# Mutations in an antibody Fv modelled against a bacterial family 4 glycosyl hydrolase

## The starting design

The starting design was an antibody Fv set against a bacterial sequence from glycosyl hydrolase family 4 (alpha-galactosidases/6-phospho-beta-glucosidases), possibly only part of the protein. All structures and effects on binding are computed estimates, and none was measured.

Target: MNKITFMGAGSTVFVRNVLGDCMCTQSLRDWEFALYDIDPVRLQESFEIISAMNRTKGGHGKVTAYLGVENRKEALRGGPIRNQRHPSGPL

Starting design: VH: EVQLVESGGGLVQPGGSLRLSCAASGFTFDIYEMHWVRKAPGKGLEWVARIDPSDGDTRYADSVKGRFTISADTSKNTAYLQMNSLRAEDTAVYYCSRSNPVTNGALDYWGQGTLVTVSS VL: DIQMTQSPSSLSASVGDRVTITCRASQDVRDYLAWYQEKPGKAPKLLIYSADLLQSGVPSRFSGSRSGTDFTLTISSLQPEDFATYYCQQSRSDPFTFGQGTKVEIK

Predicted structure:
């Protein structure tokens, strides 16, 4: 299964926008959408929101979550990385 | 509020079968793993089985592998434990519980338990 | 299988005491370690997850710590409602084994 990992996924606005686009795109919608953060409360909120969005868009993907510094390597394994902390860029 | 309610426990003879149910409410069922954990009289907690309802992946303790089957029905928000070829050592209170990846697999909610007694 | 060895198996303590329970994993489990409280006739209750994170609604007198494969649950000032049996559990590798339990009794 193809995978994309979002680092800093507890801040959900950027992650929702990018993942919403992925879930509407046929070549990406059946990927694993991995969420990584060190803040358990924010990660839980994102996990539920993104999982609900995946279900609303047809449930084609799999949403996973990784908490804590020791799980960073496993979170990154297997695919492209998106870092939600990046400054507001042009895109 | 999150609720898990077990049912289906009872008295059964060795070699018999029993099916336990775990009715879930108050949360999105298919995004969390469901577990069965048992506590035999005078013993500690023992993990029995888990299922990921999203893809049907299952895992079992060696002590029950081949005899017990965990399953889930996402349309009913219910997990099941089919127990076959029951033995005296399977006598325990059986709990269902929920975990999620955000807690690194910790069992954050538990049902009240249902008693299974395997006796001649 | 990963064995989880708790110590002590039981202890007696007074209200207000600092209580420490330890749990040792036979292999590395990272921070995939949880602590539960069990009282007679009730389901277990999650106290600590990811080795040192406090579950919502659990009093702050409970804390967890880790040194390698050694894990500790601490109750900083024991309260009457804390007399119970405590279990650790690893969730790094199947089967998700529990420790043997530690019974905390009134002195």
């Amino acid at each position: 299964m193809n995978k994309i990992t979002f680092m800093g996924a507890g801040s959900t606005v950027f992650v929702r926008n990018v993942l919403g686009d992925c879930m509407c795109t046929q070549s990406l919608r059946d990927w694993e959408f991995a969420l990584y953060d060190i803040d358990p409360v924010r990660l839980q909120e994102s996990f539920e929101i993104i999982s609900a969005m995946n279900r609303t868009k047809g449930g084609h993907g799999k949403v996973t979550a990784y908490l804590g510094v020791e799980n960073r390597k496993e979170a990154l394994r297997g695919g492209p990385i998106r870092n939600q902390r990046h400054p507001s860029g042009p895109l | 509020e999150v609720q898990l309610v077990e049912s289906g426990g009872g008295l059964v003879q060795p070699g018999g079968s029993l099916r336990l149910s775990c009715a879930a409410s108050g949360f999105t069922f298919d995004i969390y793993e469901m577990h069965w954990v048992r506590k035999a009289p005078g013993k500690g907690l023992e993990w029995v089985a888990r299922i990921d309802p999203s893809d049907g992946d299952t895992r079992y303790a060696d002590s029950v592998k081949g005899r017990f089957t965990i399953s889930a029905d996402t349309s009913k928000n219910t997990a099941y434990l089919q127990m076959n070829s029951l033995r005296a050592e399977d006598t325990a209170v059986y709990y269902c519980s929920r975990s999620n990846p955000v807690t690194n697999g910790a069992l954050d909610y538990w049902g009240q338990g249902t008693l299974v007694t395997v006796s001649s | 299988d990963i064995q989880m060895t708790q110590s002590p198996s039981s202890l007696s303590a007074s209200v207000g005491d600092r209580v420490t329970i330890t749990c040792r994993a036979s292999q590395d489990v990272r921070d995939y370690l949880a602590w539960y409280q069990e009282k007679p006739g009730k389901a277990p209750k999650l106290l600590i997850y990811s080795a040192d994170l406090l579950q919502s609604g659990v009093p702050s007198r409970f804390s967890g710590s880790r040194s390698g494969t050694d894990f500790t649950l601490t109750i900083s000032s024991l309260q009457p409602e804390d007399f119970a049996t405590y279990y650790c559990q690893q969730s790094r590798s199947d089967p998700f084994t529990f420790g043997q339990g530690t019974k905390v009794e009134i002195k």

Binder residues carry the prefix H: (heavy chain) or L: (light chain), and target residues carry none. Numbering is sequential along each chain.

The heavy chain covered the target helix spanning Pro40 to Arg55. H:Ile31, H:Tyr32, H:Pro101 and H:Val102 surrounded Phe47, while H:Tyr32 hydrogen-bonded to Gln44 and Glu48, and H:Asn100 to Gln44. Salt bridges joined H:Asp30 to Arg55, and H:Asp52 and H:Asp55 to Lys62. The light chain mainly met the loop bearing Glu70 and Asn71. Each mutant was made from, and compared with, the best design so far, called the baseline.

## Lysine in place of H:Glu33

H:Glu33, in CDR-H1, had no stable contact with the target. With lysine there, predicted binding improved over the baseline. The lysine made no stable contact either, and the H:Asp30 salt bridge to Arg55 was lost, so the contacts did not explain the gain. The charge reversal may have suited the acidic residues of the site. This mutant became the baseline.

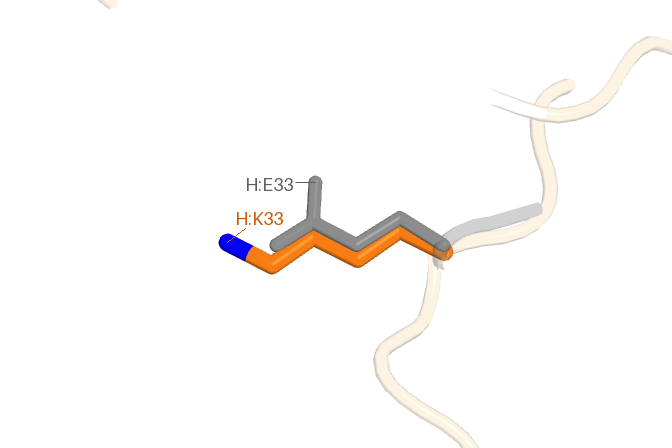
Lysine (orange) in place of H:Glu33 (gray), with no target residue, otherwise shown in blue, near enough to be drawn. Throughout, dashed lines are the polar contacts of just the one model drawn; a bond that most other predictions lack is treated as absent in the text.

## Asparagine in place of L:Asp31

L:Asp31, in CDR-L1, held its negative charge close to that of Glu70. In comparison to the baseline, the asparagine mutant showed essentially no change in predicted affinity. The neutral amide rested against Glu70, but removing the like charge was apparently not enough. The mutation was not kept.

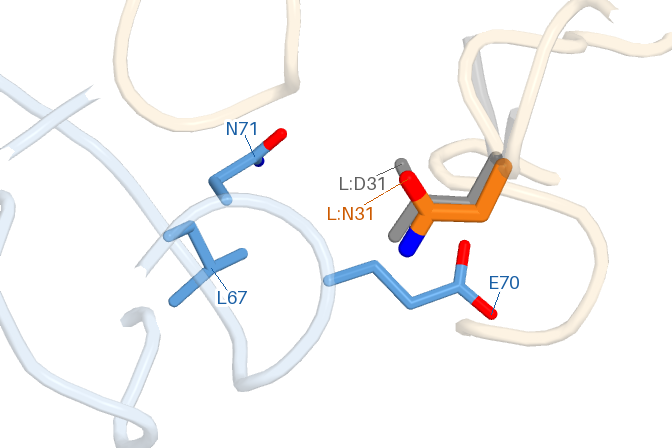
Asparagine in place of L:Asp31, with target Leu67, Glu70 and Asn71.

## Glutamate in place of H:Asp30, phenylalanine in place of H:Ile31 and L:Tyr49

H:Asp30 now only grazed Arg55, H:Ile31 lay against Phe47 and Ser51, and the framework residue L:Tyr49 touched Pro40. In this binder, the mutations left computed binding about the same.

The longer H:Glu30 formed a salt bridge with Arg55, H:Phe31 additionally reached Ala52, and L:Phe49 added Leu67. However, H:Pro101 left Ala65, and H:Asn104 and L:Tyr32 lost their hydrogen bonds to Asn71. Gains and losses may have cancelled, and the baseline stayed.

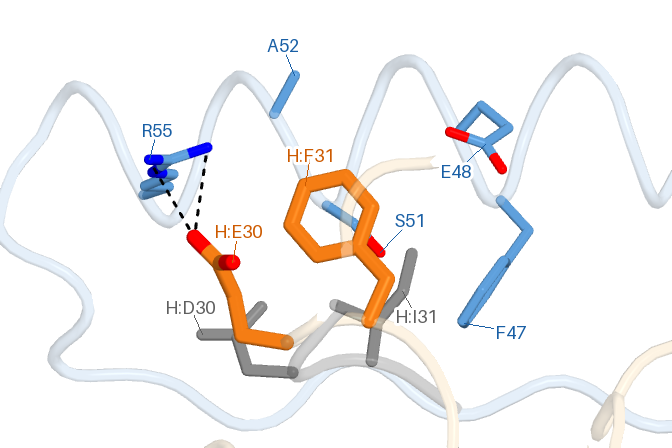
Phenylalanine in place of H:Ile31 and glutamate in place of H:Asp30, with target Phe47, Ser51, Ala52 and Arg55.

## Aspartate in place of H:Asn100, glycine in place of H:Asn104, tyrosine in place of L:Asp31

The CDR-H3 residues H:Asn100 and H:Asn104 hydrogen-bonded to Gln44 and Asn71, respectively, and L:Asp31 sat near Glu70. Against the baseline, this mutant likely lost on predicted binding by a wide margin. It could not be placed reliably on the target, leaving no contacts to interpret. Lost hydrogen-bond donors, a more flexible loop or a bulky tyrosine could each have contributed. It was discarded.

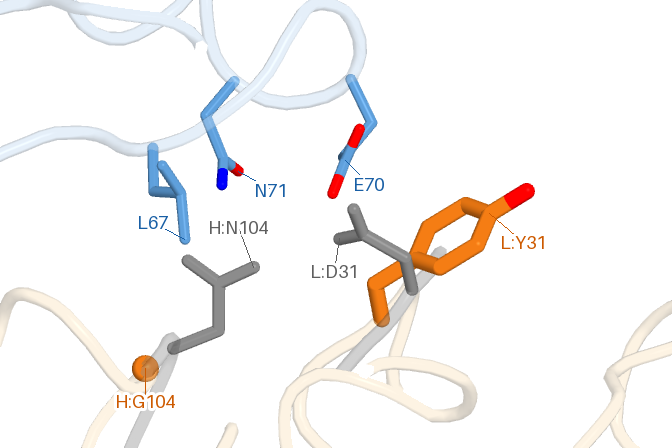
Tyrosine in place of L:Asp31 and glycine in place of H:Asn104, with target Leu67, Glu70 and Asn71.

## Tyrosine in place of L:Asp31, aspartate in place of L:Ser50

L:Asp31 faced Glu70, and L:Ser50, in CDR-L2, brushed Leu67. Following these mutations, predicted binding was greatly reduced, and no trustworthy binding position emerged. L:Tyr31 was common to this mutant and the preceding one, suggesting that the ring was too large for the site, although it was never tested alone. A carboxylate beside nonpolar Leu67 may also have been costly. Neither mutation was kept.

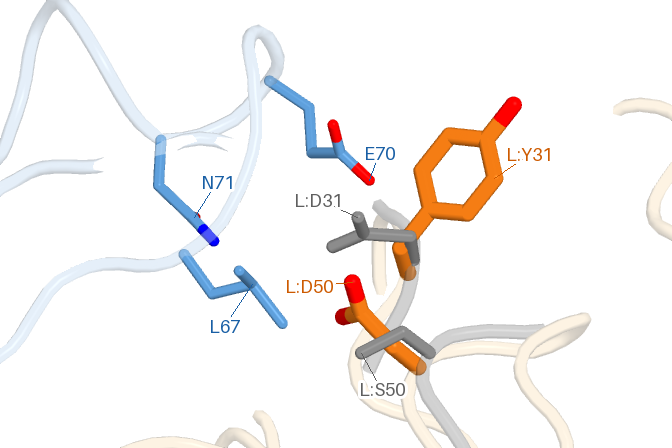
Tyrosine in place of L:Asp31 and aspartate in place of L:Ser50, with target Leu67, Glu70 and Asn71.

## Phenylalanine in place of H:Ile31, asparagine in place of L:Asp31

H:Ile31 contacted Phe47 and Ser51, while L:Asp31 lay near the like-charged Glu70. With both replaced, predicted binding held steady versus the baseline.

H:Phe31 lay over Ser51 and Ala52, L:Asn31 hydrogen-bonded to Asn71, and the H:Asp30 salt bridge returned. Perhaps offsetting this, CDR-H3 lost its contacts with Pro40 and Ala65 and the hydrogen bond from H:Asn104 to Asn71. The baseline was retained.

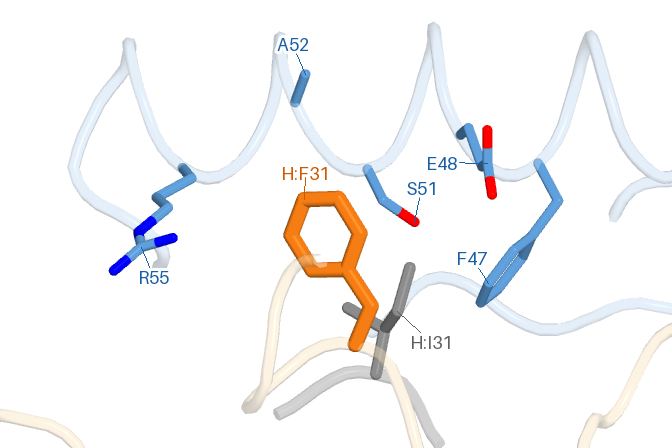
Phenylalanine in place of H:Ile31, with target Phe47, Ser51 and Ala52.

## Asparagine in place of L:Asp31, glutamate in place of L:Tyr32, serine in place of L:Tyr49

L:Asp31 neighbored Glu70, L:Tyr32 leaned on and hydrogen-bonded to Asn71, and L:Tyr49 met Pro40. In comparison to the baseline, the mutant showed about the same modelled affinity.

L:Asn31 touched Glu70, but neither L:Glu32 nor L:Ser49 engaged the target consistently. L:Leu53 moved against Pro40 as H:Val102 left it. The tyrosines therefore seemed dispensable in this background. The mutant was not carried forward.

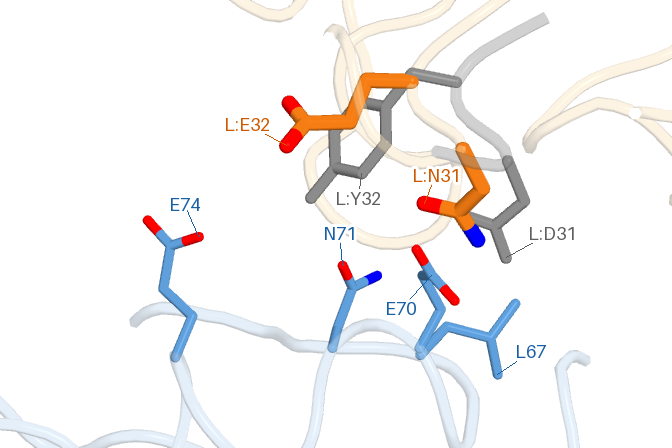
Asparagine in place of L:Asp31 and glutamate in place of L:Tyr32, with target Glu70, Asn71 and Glu74.

## Phenylalanine in place of H:Ile31, threonine in place of H:Asn104, asparagine in place of L:Asp31

H:Ile31 touched Phe47 and Ser51, H:Asn104 hydrogen-bonded to Asn71, and L:Asp31 sat beside Glu70. In this binder, the mutations boosted predicted binding.

H:Phe31 covered Ser51 and Ala52, and H:Thr104 only skimmed Leu67 and Asn71. L:Asn31 lay against Glu70 and hydrogen-bonded to Asn71 and the Leu67 backbone. H:Asp30 regained Arg55 and L:Arg30 reached Glu74, while H:Asp52 lost Lys62 and CDR-H3 lost Pro40 and Ala65.

The same mutant without the threonine had only tied, so H:Thr104 made the difference in this background, perhaps by letting L:Asn31 settle against the target backbone. All three mutations entered the baseline.

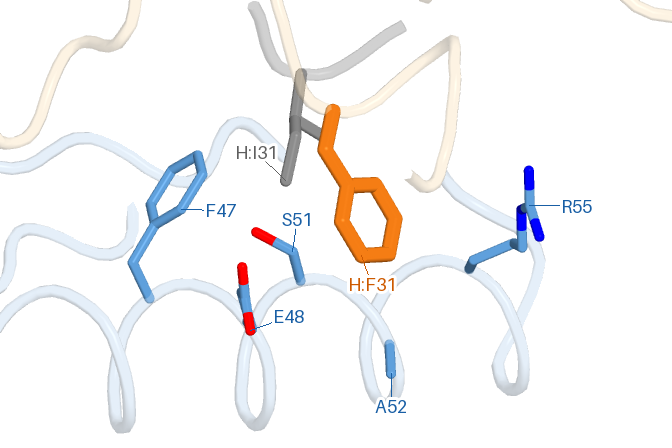
Phenylalanine in place of H:Ile31, with target Glu48, Ser51, Ala52 and Arg55.

## Glutamate in place of H:Phe31, isoleucine in place of H:Val102

H:Phe31 rested on Ser51 and Ala52, and H:Val102 on Leu43, Gln44 and Phe47. Against the baseline, the pair likely lost heavily on predicted binding.

H:Glu31 formed a salt bridge with Arg55 but also approached the negative Glu48. H:Ile102 gained Pro40 and Ala65 and lost Phe47. Although H:Asp55 paired with Lys62, H:Tyr32 lost its hold on Gln44, Phe47 and Glu48. Repulsion or added bulk may have dislodged that tyrosine. The baseline stayed.

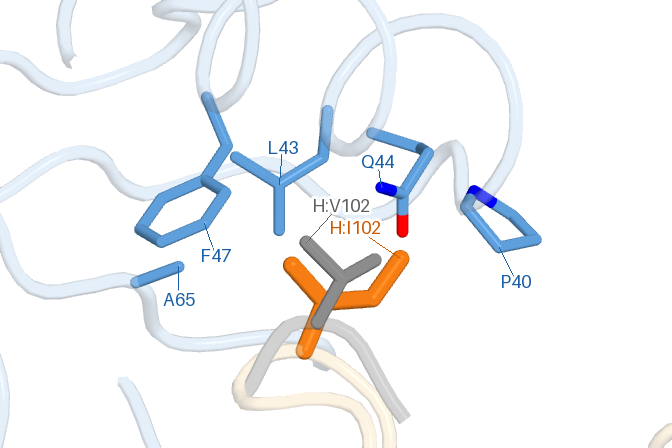
Isoleucine in place of H:Val102, with target Pro40, Leu43, Gln44, Phe47 and Ala65.

## Leucine in place of H:Thr103, threonine in place of L:Asp52

Neither H:Thr103 nor L:Asp52 made lasting contact with the target. Following the mutations, computed binding was enhanced. The new side chains made no lasting contact either, so the interface offered no explanation. Altered loop shape, or less negative charge facing an acidic site, may have helped. Both were carried forward.

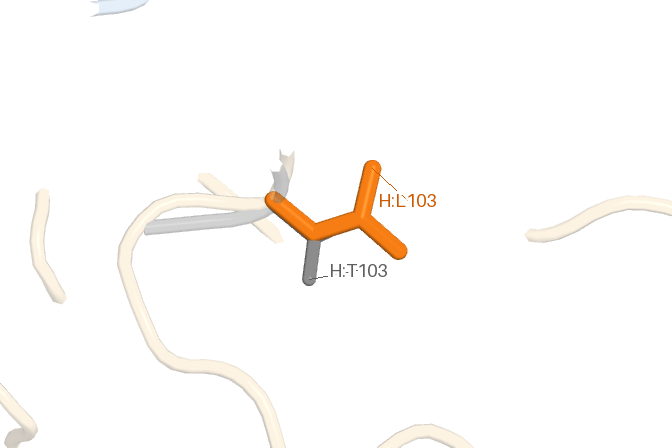
Leucine in place of H:Thr103, with no target residue near enough to be drawn.

## Glutamate in place of H:Asp30, serine in place of H:Thr104, isoleucine in place of L:Val29

H:Asp30 paired with Arg55, H:Thr104 grazed Leu67 and Asn71, and L:Val29 had no regular target contact. With these replaced, predicted binding deteriorated versus the baseline.

H:Glu30 kept the salt bridge, H:Ser104 brushed only Asn71, and L:Ile29 stayed clear. H:Phe31 gained Glu48, and L:Arg30 traded its Asn71 hydrogen bond for a salt bridge with Glu74, near the like-charged Arg77. L:Asn31 lost the Leu67 backbone and L:Tyr49 lost Pro40. The threonine methyl group may have supported this region, though that was not isolated. The mutant was dropped.

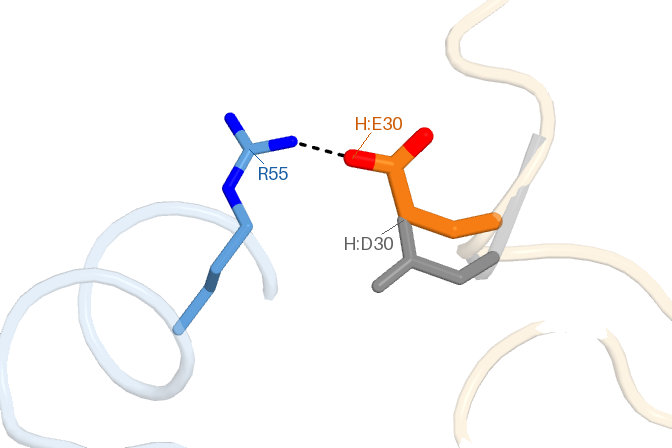
Glutamate in place of H:Asp30, with target Arg55.

## Isoleucine in place of H:Phe31 and L:Val29, asparagine in place of H:Thr104

H:Phe31 covered Ser51 and Ala52, H:Thr104 skimmed Leu67 and Asn71, and L:Val29 did not engage the target. In comparison to the baseline, the mutant showed a large loss of predicted affinity.

H:Ile31 contacted Phe47, Glu48 and Ser51, H:Asn104 only grazed Asn71, and L:Ile29 had no stable partner. L:Asn31 again lost its hydrogen bond to the Leu67 backbone, consistent with that bond depending on H:Thr104, although both mutants that replaced the threonine also carried L:Ile29. The baseline was unchanged.

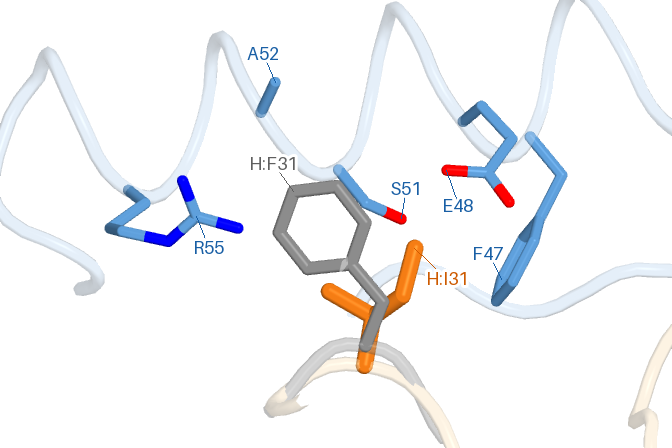
Isoleucine in place of H:Phe31, with target Phe47, Glu48, Ser51 and Ala52.

## Asparagine in place of H:Gly105, isoleucine in place of L:Val29, phenylalanine in place of L:Tyr49

H:Gly105 and L:Val29 had no stable target contacts, and L:Tyr49 lay against Pro40. In this binder, the mutations strengthened modelled binding.

Only L:Phe49 engaged the target, spanning Pro40 and Leu67, a nonpolar patch suited to a ring without a hydroxyl. It had also appeared in a tied mutant, so it could not be credited alone. L:Ile29 was evidently tolerated, making it a less likely cause of the preceding losses. This mutant became the baseline.

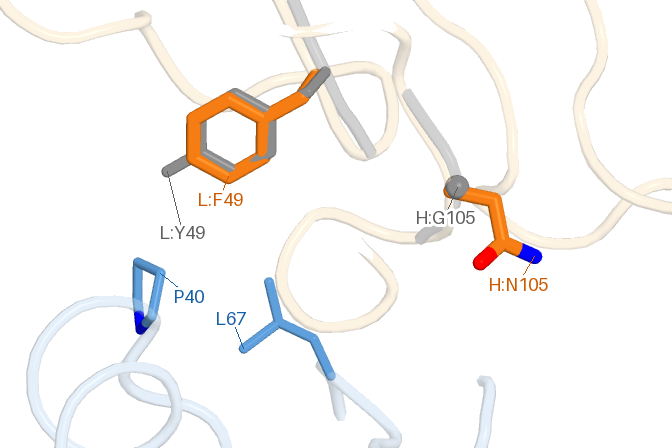
Phenylalanine in place of L:Tyr49 and asparagine in place of H:Gly105, with target Pro40 and Leu67.

## Arginine in place of H:Asp55, lysine in place of L:Ser50

H:Asp55, in CDR-H2, no longer contacted the target consistently, and L:Ser50 brushed Leu67. Against the baseline, the pair likely fell far behind on predicted binding.

H:Arg55 grazed Met1, His60, Gly61 and the like-charged Lys62. L:Lys50 pressed against Leu67, while L:Asn31 lost its backbone hydrogen bond and L:Phe49 lost Pro40, suggesting crowding. L:Arg92 paired with Glu74 but approached Arg77. Neither mutation was kept.

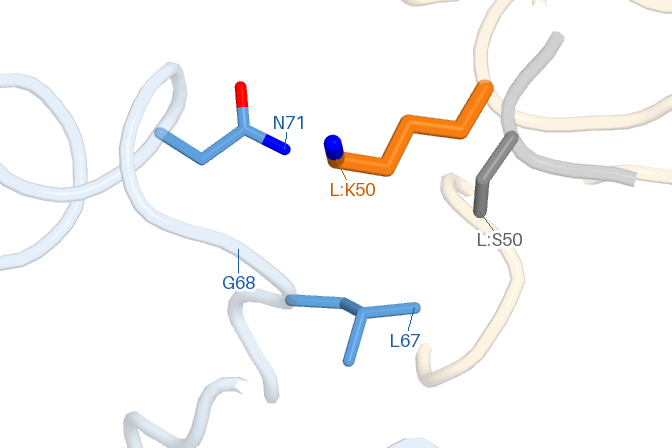
Lysine in place of L:Ser50, with target Leu67, Gly68 and Asn71.

## Tyrosine in place of H:Phe31, proline in place of H:Val102, glycine in place of L:Arg30

H:Phe31 touched Ser51 and Ala52, and H:Val102 touched Leu43, Gln44 and Phe47. L:Arg30 lay along Glu70 and Glu74 and hydrogen-bonded to Asn71. Following the mutations, predicted binding was reduced.

H:Tyr31 added a hydrogen bond to the Ala52 backbone, H:Pro102 added Ala65, and L:Arg92 paired with Glu74. L:Gly30, however, scarcely reached Glu70. Losing the arginine beside these acidic residues was a plausible cause, though proline may also have strained CDR-H3. The baseline stayed.

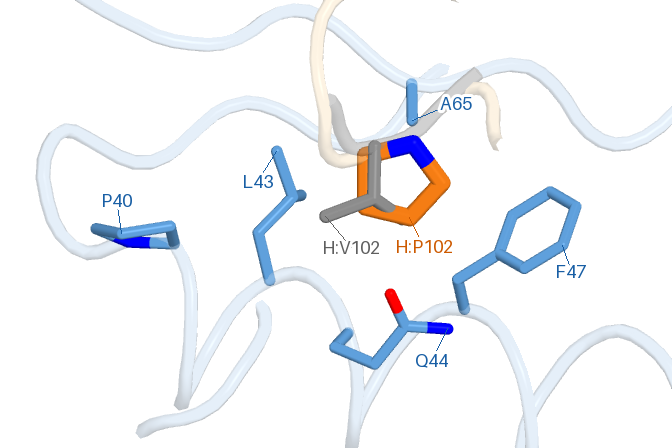
Proline in place of H:Val102, with target Leu43, Gln44, Phe47 and Ala65.

## The best design

The best design carried H:Phe31, H:Lys33, H:Leu103, H:Thr104, H:Asn105, L:Ile29, L:Asn31, L:Phe49 and L:Thr52. It was predicted to bind far better than the starting design, with a confidently modelled interface.

Best design: VH: EVQLVESGGGLVQPGGSLRLSCAASGFTFDFYKMHWVRKAPGKGLEWVARIDPSDGDTRYADSVKGRFTISADTSKNTAYLQMNSLRAEDTAVYYCSRSNPVLTNALDYWGQGTLVTVSS VL: DIQMTQSPSSLSASVGDRVTITCRASQDIRNYLAWYQEKPGKAPKLLIFSATLLQSGVPSRFSGSRSGTDFTLTISSLQPEDFATYYCQQSRSDPFTFGQGTKVEIK

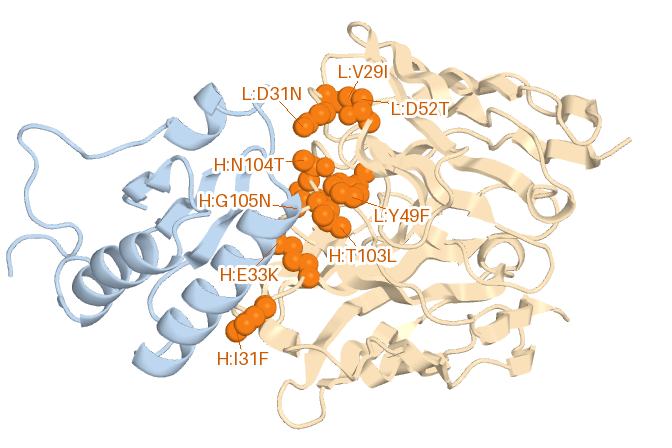
The whole complex, with the target pale blue, the binder pale orange and side chains that differ from the start as orange spheres.

## What the predictions favored

Along the target helix, the predictions favored an acid at H:30 for Arg55 and an aromatic ring at H:31 over Ser51 and Ala52. H:Tyr32 and H:Asn100 supplied hydrogen bonds to Gln44, the tyrosine also to Glu48, while compact, nonpolar H:Pro101 and H:Val102 covered Phe47.

At the target loop, they favored L:Arg30 beside Glu70 and Glu74, and a small neutral amide at L:31, supported by H:Thr104, to bond with Asn71 and the Leu67 backbone. L:Phe49 suited Pro40 and Leu67, whereas L:Tyr32 appeared replaceable. Some gains came from positions without target contacts, twice with the removal of an acidic residue.

The features to avoid, all inferred from combined mutations, were tyrosine at L:31, either charge at L:50, glutamate at H:31, arginine at H:55, and replacement of L:Arg30, H:Asn100, H:Val102 or H:Thr104. New salt bridges did not rescue predicted binding when the hydrogen bonds of H:Tyr32 or L:Asn31 were lost.